# Designing a nanobody against phosphoribosylformylglycinamidine synthase

The target was phosphoribosylformylglycinamidine synthase from Thermoproteaceae, possibly a single domain of it.

Target sequence: MKYAVYLNVTYKPSIRDPEGETISKDLLGRLGYSVEVRAGKCLVLVIDAQSPEEAASNALKIAKEARLGNPNVHVVEVLKVAPL

Starting nanobody, numbered sequentially along the chain: DVQLVESGGGSVQAGGSLRLSCAASGRTYSIGRVAWFRQAPGKEREFVVAINLIYDTTSYADSVKGRFTISVDNAKDTVYLQMNSLKPEDTAVYYCAAQDRLTEDGERRKYWGLGTQVTVSS

Backbone model:
């Protein structure tokens, strides 16, 4: 069965996020908002698996092997798994 | 950090109903699973129900199936537990628990509320 696994790649909380800071200060700040922003990349992996749990596990294994994030500075997390 | 606050506990006669609330605050977007546990005097804490926000699934302990229903109000960051057809053996302190989403490194933080008392009298 095919599953869509939504992976989110963001900087670790302790690491500066220049894109998020730019959005917060230069875009939202100029509009009068006081909002902290953390920017990330959502990657949707279409995976054949026997369960949504297996699909999530396989997606995280692929992300690690393919270095979809840098483990020194990023967190790679599963946001959602949906059947297709 | 995430904080969880339960409410809605109280006393009710057998056959009655109560609705518990678990309000989350803080980094609520990191939560992937929410569950209710309960602990009766002299007993170990036991699982009641969970909702997995990653897979959009729910699971119930056999002892509460058909009587209890979990639901989510995302606009309020609140999870509800509707308890119907209550029995004296449902008497316990009910705890809301939450768990972070799955990550590549496998570490998941857990968060616990302080609990709310439910008493069901015969």
């Amino acid at each position: 069965m095919k599953y869509a696994v939504y992976l989110n790649v963001t900087y670790k909380p302790s690491i500066r996020d220049p894109e998020g800071e730019t959005i917060s200060k230069d875009l939202l700040g100029r509009l009068g908002y006081s909002v902290e922003v953390r920017a990330g990349k959502c990657l949707v992996l279409v995976i054949d698996a026997q369960s949504p749990e297996e699909a999530a596990s396989n997606a995280l294994k692929i992300a690690k092997e393919a270095r979809l994030g840098n483990p020194n500075v990023h967190v790679v997390e599963v946001l959602k798994v949906a059947p297709l | 950090d995430v904080q969880l606050v339960e409410s809605g506990g109280g006393s009710v006669q057998a056959g009655g109903s109560l609705r518990l609330s678990c309000a989350a605050s803080g980094r609520t977007y990191s939560i992937g699973r929410v569950a209710w546990f309960r602990q009766a005097p002299g007993k170990e804490r036991e699982f009641v129900v969970a909702i997995n926000l990653i897979y959009d699934t729910t699971s119930y302990a056999d002892s509460v199936k058909g009587r209890f229903t979990i639901s989510v109000d995302n606009a309020k960051d609140t999870v509800y537990l509707q308890m119907n057809s209550l029995k004296p053996e449902d008497t316990a302190v009910y705890y809301c628990a939450a768990q972070d989403r799955l990550t590549e490194d496998g570490e998941r933080r857990k968060y616990w509320g302080l609990g709310t008392q439910v008493t069901v009298s015969s």

All structures and outcomes here were computed from models of the binding interface, not measured.

## Along the target strand

The first candidate carried the binder mutations Ile54Leu + Tyr55Arg + Arg101Lys. In CDR2, Ile54 lay against target Lys80 and made a backbone hydrogen bond with Val81, while Tyr55 covered target Pro52, Glu53 and Val81. In CDR3, Arg101 touched target Leu79 and hydrogen-bonded to its backbone. The prediction placed this candidate far below the running best, then the starting design. No reliable binding pose emerged, so the loss could not be traced to a particular mutation.

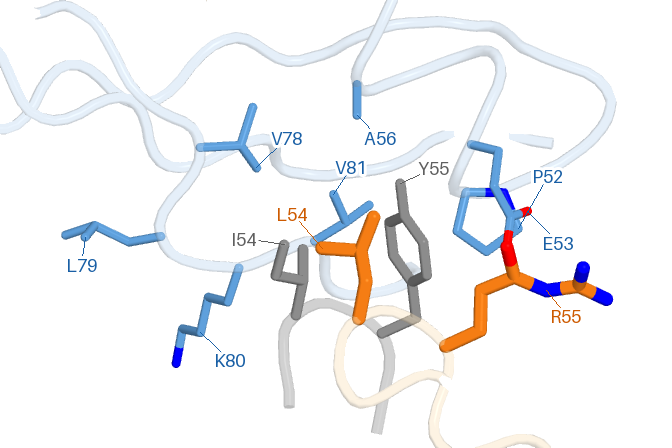
Ile54Leu and Tyr55Arg near target Pro52, Glu53, Lys80 and Val81, with old side chains in gray, new ones in orange and target residues in blue. These views use one predicted model apiece and draw its polar contacts as dashes; some don't hold up in repeat predictions, and the text doesn't count them.

Arg27Ile changed a CDR1 residue that only grazed Pro13, in a target loop. It probably left the binder holding the target about as tightly as before, and was not kept. Ile27 made no lasting contact, suggesting that the arginine had contributed little in this design.

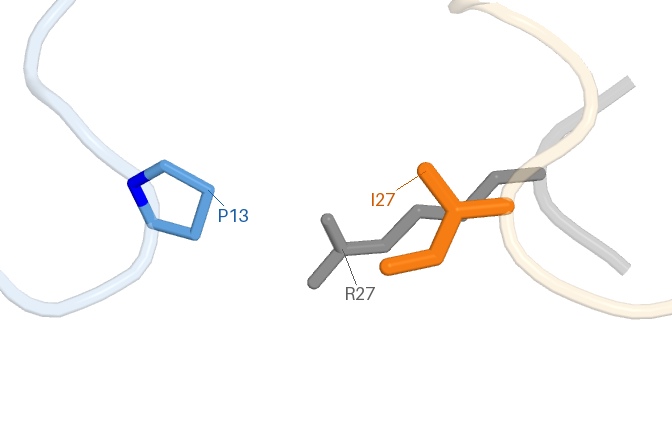
Arg27Ile beside target Pro13.

Ile54Thr + Thr103Asn + Glu104Asp altered both CDR2 and CDR3. Ile54 sat by target Lys80 and Val81, Thr103 touched target Glu77, and Glu104 rested on target Lys64 and Val76, pairing its backbone with the latter. By prediction, the trio made the binder more potent, and it became the running best.

Thr54 preserved the isoleucine's contacts, and Asn103 added target Val75. Asp104 gave up target Lys64 but formed a further hydrogen bond to the Val76 backbone. The binder's Arg101 also reached target Glu77, and its Leu102 reached Leu60. A closer fit of CDR3 along the target strand may explain the gain, though no mutation was tested separately.

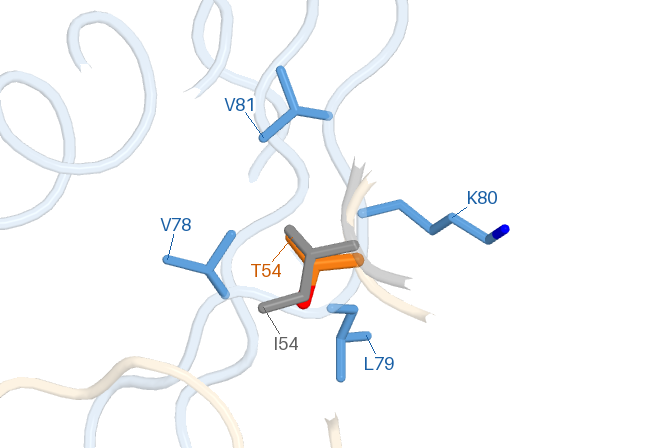
Ile54Thr alongside target Val78, Leu79, Lys80 and Val81.

## CDR2 and position 104

Next came Leu53Gln + Thr54Glu + Asp104Leu. Leu53 had a backbone hydrogen bond to target Lys80, Thr54 contacted target Lys80 and Val81, and Asp104 was bonded to target Val76. Computed scoring put the candidate below the running best.

Gln53 lost the hydrogen bond and merely brushed target Leu79, and Glu54 shifted from target Lys80 to Val78. Leu104 picked up target Leu60 and Lys64 but lacked the aspartate's extra hydrogen bond, while the binder's Asn103 left target Val75. The lost polar contacts may have outweighed the new packing.

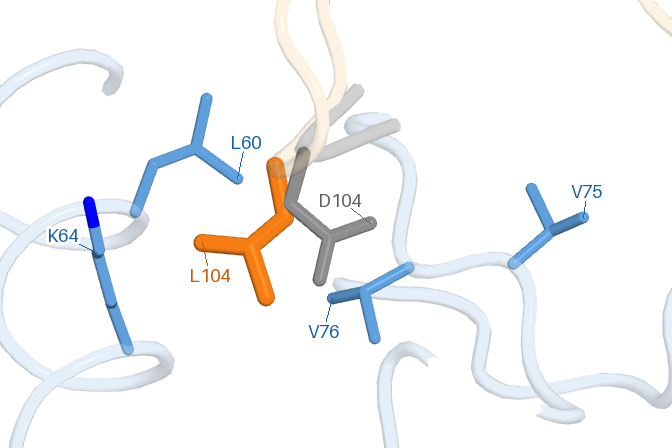
Asp104Leu among target Leu60, Lys64, Val75 and Val76.

Leu53Asn + Thr54Ile + Tyr55Glu replaced consecutive CDR2 residues, which touched target Lys80, Val81, Pro52 and Glu53 between them. The resulting binder probably held the target far less tightly, and the model could not place it with confidence. Isoleucine at 54 had been tolerated in the starting design, making the other mutations likelier suspects. Glu55 would have exchanged a broad ring for a negative charge near the target's acidic Glu53.

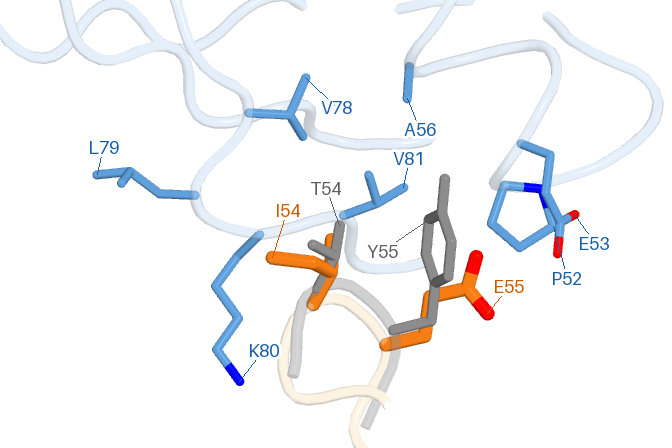
Thr54Ile and Tyr55Glu near target Pro52, Glu53, Lys80 and Val81.

Asp104Trp, on its own, replaced a small residue whose only partner was target Val76. It was predicted to make the binder more potent and became the new running best.

Trp104 kept the backbone pairing with target Val76 and spread across a pocket formed by the target's helix (Leu60, Ala63, Lys64), loop (Gly69, Asn70, Pro71) and strand (Val75, Val76). Elsewhere, the binder's Thr54 gained target Val78, Leu102 stopped packing against it, and Asp56 lost a salt bridge to target Lys80. Burying the large, flat indole probably more than paid for those losses.

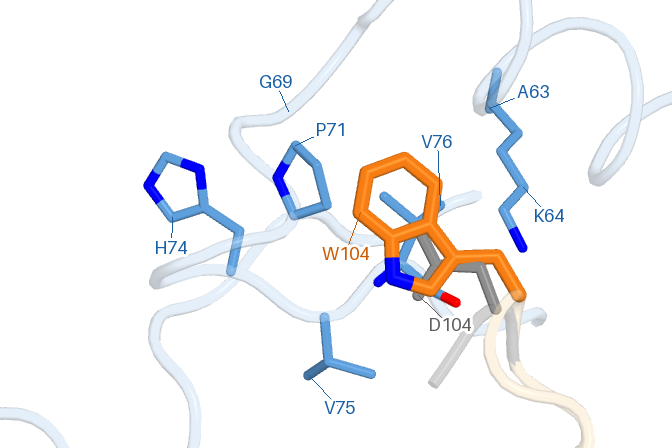
Asp104Trp among target Ala63, Lys64, Gly69, Pro71, Val75 and Val76.

## Position 55 and the CDR3 loop

Arg27Gly + Tyr55Lys + Asp105Thr touched all three CDRs. Arg27 now rested on target Pro13, Tyr55 covered target Pro52, Glu53 and Val81, and Asp105 skimmed target Val75. In the prediction, this candidate fell far below the running best. Without a dependable pose the cause stayed uncertain, although Tyr55 had the broadest contact to lose.

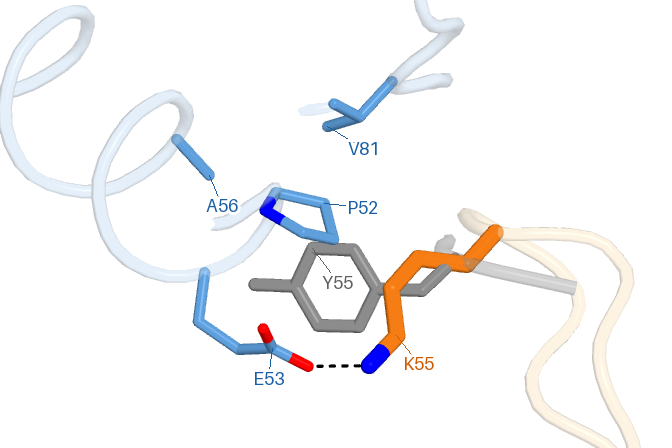
Tyr55Lys near target Pro52, Glu53, Ala56 and Val81.

Tyr55Ile + Arg101Ala + Asn103Leu swapped the same tyrosine, along with Arg101, which lay on target Glu77 and Leu79, and Asn103, which lay on target Val75 and Glu77. Binding probably became much weaker.

Ile55 retained target Pro52 and Val81 but missed Glu53. Ala101 hardly reached the strand, whereas Leu103 kept the asparagine's partners. CDR1 rearranged, with binder Thr28 and Tyr29 replacing Arg27 on target Pro13, and Thr54 lost target Val78. The shorter side chains at 55 and 101 plausibly left too much surface uncovered.

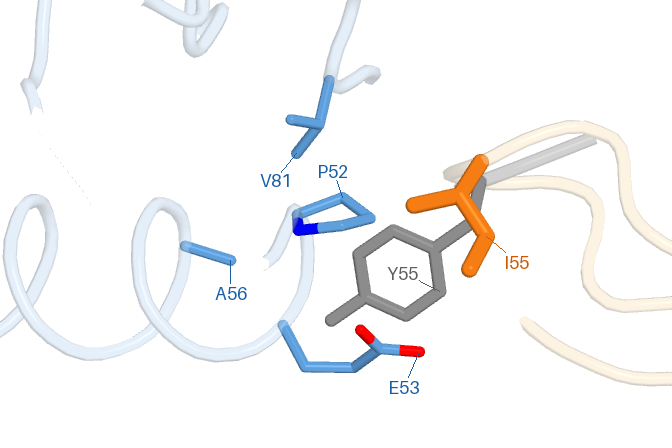
Tyr55Ile with target Pro52, Glu53, Ala56 and Val81.

In Leu53Tyr + Gln99Glu + Leu102Glu, the outgoing Leu53 was only just touching target Leu79, and Gln99 had no regular partner. Leu102 contacted target Leu60 and paired backbones with Val78. The model suggested a more potent binder, and all three mutations joined the running best.

Tyr53 made a backbone hydrogen bond to target Lys80, and the binder's Asp56 regained its salt bridge with that lysine. Glu102 kept the backbone pairing and packed against target Val78 in place of Leu60, while Glu99 stayed clear of the target. A firmer hold on Lys80 was a plausible reason, but the credit belonged to the set.

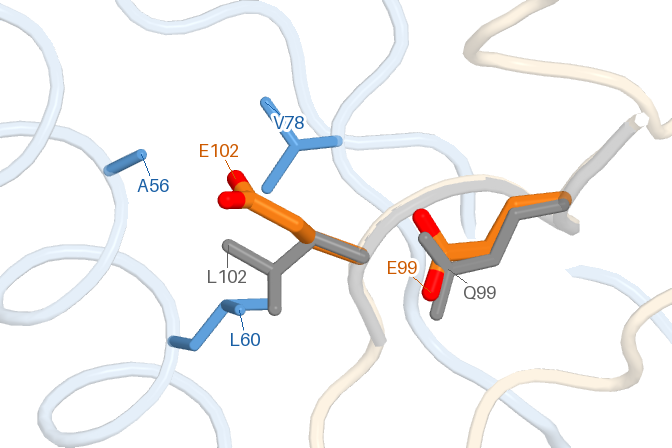
Leu102Glu and Gln99Glu, shown with target Ala56, Leu60 and Val78.

Tyr55Leu + Arg101Ile + Asn103Asp followed. Tyr55 by now also touched target Ala56, Arg101 had a salt bridge to target Glu77 as well as contact with Leu79, and Asn103 still lay on target Val75 and Glu77. The computed result was far below the running best.

Leu55 fell short of target Ala56, and Ile101 could not form the salt bridge. Asp103 kept its partners but brought a negative charge beside target Glu77. The binder's Asp56 also lost its bridge to target Lys80, although Asp105 gained one to Lys64. A poorer charge match around Glu77 may have compounded the loss of the ring.

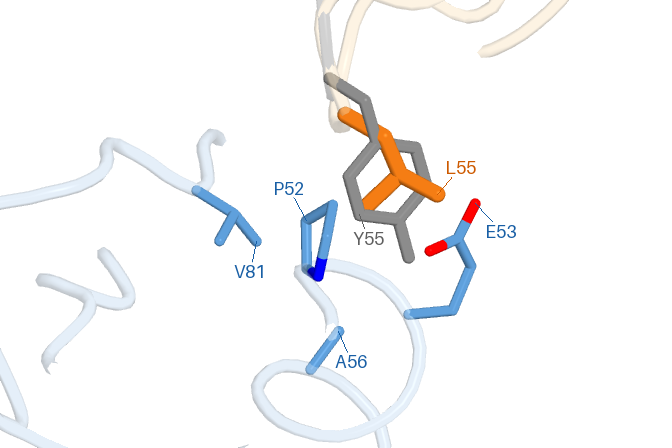
Tyr55Leu with target Pro52, Glu53, Ala56 and Val81.

Trp104Leu changed only the residue in the helix, loop and strand pocket, whose backbone was hydrogen-bonded to target Lys64 and Val76. It probably left the binder gripping the target far less tightly.

Leu104 contacted target Leu60, Ala63, Lys64 and Val76 and kept the Val76 pairing. However, it lost the Lys64 hydrogen bond and the whole Gly69 to Pro71 loop, and neither it nor binder Asn103 reached target Val75. Being hydrophobic was apparently not enough: the pocket seemed to need tryptophan's size and shape.

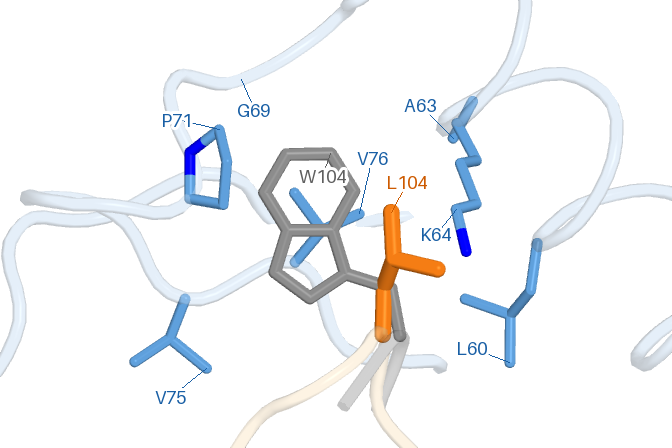
Trp104Leu among target Leu60, Ala63, Lys64, Gly69, Pro71, Val75 and Val76.

## The aromatic side chains

Tyr29Phe + Tyr53Ala + Tyr55Arg replaced three binder tyrosines. Tyr29 grazed target Arg38, Tyr53 was bonded to target Lys80, and Tyr55 spanned target Pro52, Glu53, Ala56 and Val81. The predicted effect was a less potent binder.

Neither Phe29 nor Ala53 held a stable contact, and binder Thr54 slid from target Val78 and Lys80 to Leu79. Arg55 kept target Pro52 and Val81 and formed a salt bridge with Glu53. Arginine could therefore fit here, but its new bridge did not appear to offset the looser hold on the strand.

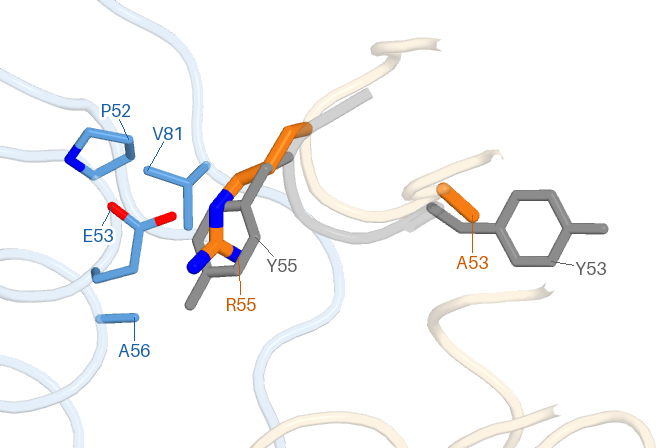
Tyr55Arg and Tyr53Ala, shown with target Pro52, Glu53, Ala56 and Val81.

Tyr53Trp enlarged the residue whose backbone bonded to target Lys80. The prediction ranked it below the running best. Trp53 lost that bond and made only glancing contact with target Leu79 and Lys80. Since the bond came from the main chain, the bulkier ring may have acted indirectly by shifting CDR2.

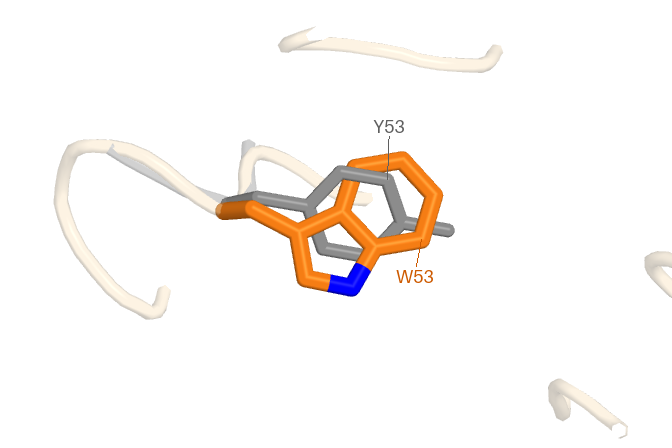
Tyr53Trp, with no target residue near enough to be drawn.

Tyr55Arg + Asn103Met + Trp104Gln changed the tyrosine over target Pro52 and Val81, the asparagine on target Val75 and Glu77, and the tryptophan in the pocket. The binder probably bound far more weakly, and no trustworthy pose was found. Removing both rings was a likely cause, given that replacing Trp104 alone had been so costly.

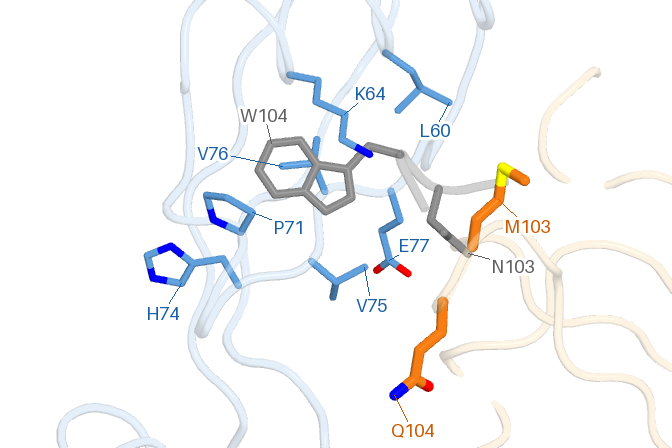
Trp104Gln and Asn103Met laid onto the earlier design's pose, near target Lys64, Pro71, Val75, Val76 and Glu77.

Arg27Trp + Asp56Gln + Trp104Val altered the binder's contact with target Pro13, its salt bridge to target Lys80 and the pocket residue. Modelling pointed to lower potency than the running best.

Trp27 touched target Pro13 and Arg38, and Gln56 stayed against target Lys80 without the charge pairing. Val104 reached only target Lys64 and Val76. Binder Arg101 traded its bridge to target Glu77 for a hydrogen bond to the Leu79 backbone. The emptier pocket and lost salt bridges probably drove the decline, though the contacts did not explain why it was milder than with Trp104Leu.

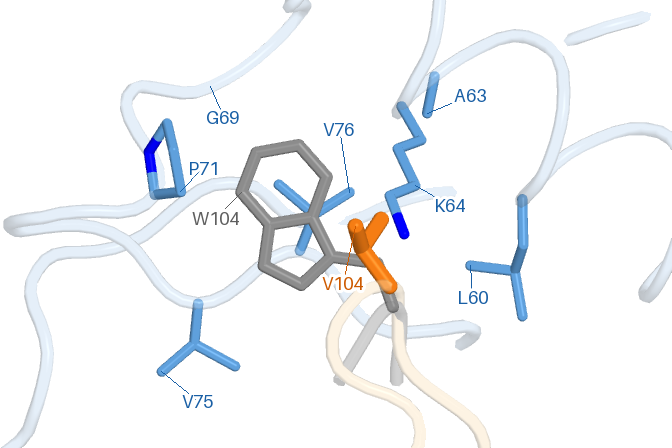
Trp104Val among target Leu60, Ala63, Lys64, Gly69, Pro71, Val75 and Val76.

Tyr55Thr singled out the ring lying across target Pro52, Glu53, Ala56 and Val81. Its computed standing was below the running best. Thr55 touched only target Pro52. Binder Glu102 and Trp104 both gained target Leu60, while Glu102 stopped packing on Val78. Threonine was probably too short to link the target's helix and strand as tyrosine did.

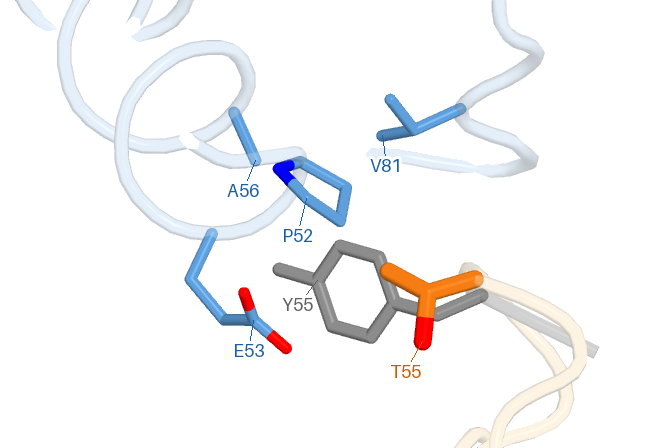
Tyr55Thr with target Pro52, Glu53, Ala56 and Val81.

## What the target favors

The overall best design carried Leu53Tyr + Ile54Thr + Gln99Glu + Leu102Glu + Thr103Asn + Glu104Trp relative to the start. It had a confidently modelled interface and was predicted to bind far better than the original nanobody.

Final sequence: DVQLVESGGGSVQAGGSLRLSCAASGRTYSIGRVAWFRQAPGKEREFVVAINYTYDTTSYADSVKGRFTISVDNAKDTVYLQMNSLKPEDTAVYYCAAEDRENWDGERRKYWGLGTQVTVSS

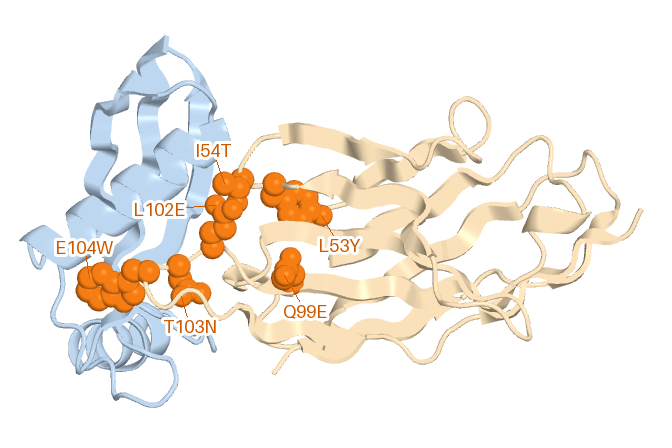
The final complex, with the target in pale blue, the binder in pale orange and side chains that differ from the start as orange spheres.

The predictions favored a binder that followed the target strand, with backbone hydrogen bonds from binder positions 104, 102 and 54 to target Val76, Val78 and Val81. Two aromatic side chains anchored this arrangement, each supported by single mutations: Trp104 filling the pocket between target Lys64, Pro71 and Val75, and Tyr55 spanning target Pro52 to Val81.

With less direct evidence, they favored complementary charges, pairing binder Arg101 with target Glu77 and binder Asp56 with target Lys80. Small polar residues suited binder positions 54 and 103, glutamate was accommodated at 102, and tyrosine was preferred to tryptophan at 53. The predictions argued against smaller replacements for Trp104, non-aromatic residues at 55, and combinations that removed the charges facing target Glu77 and Lys80.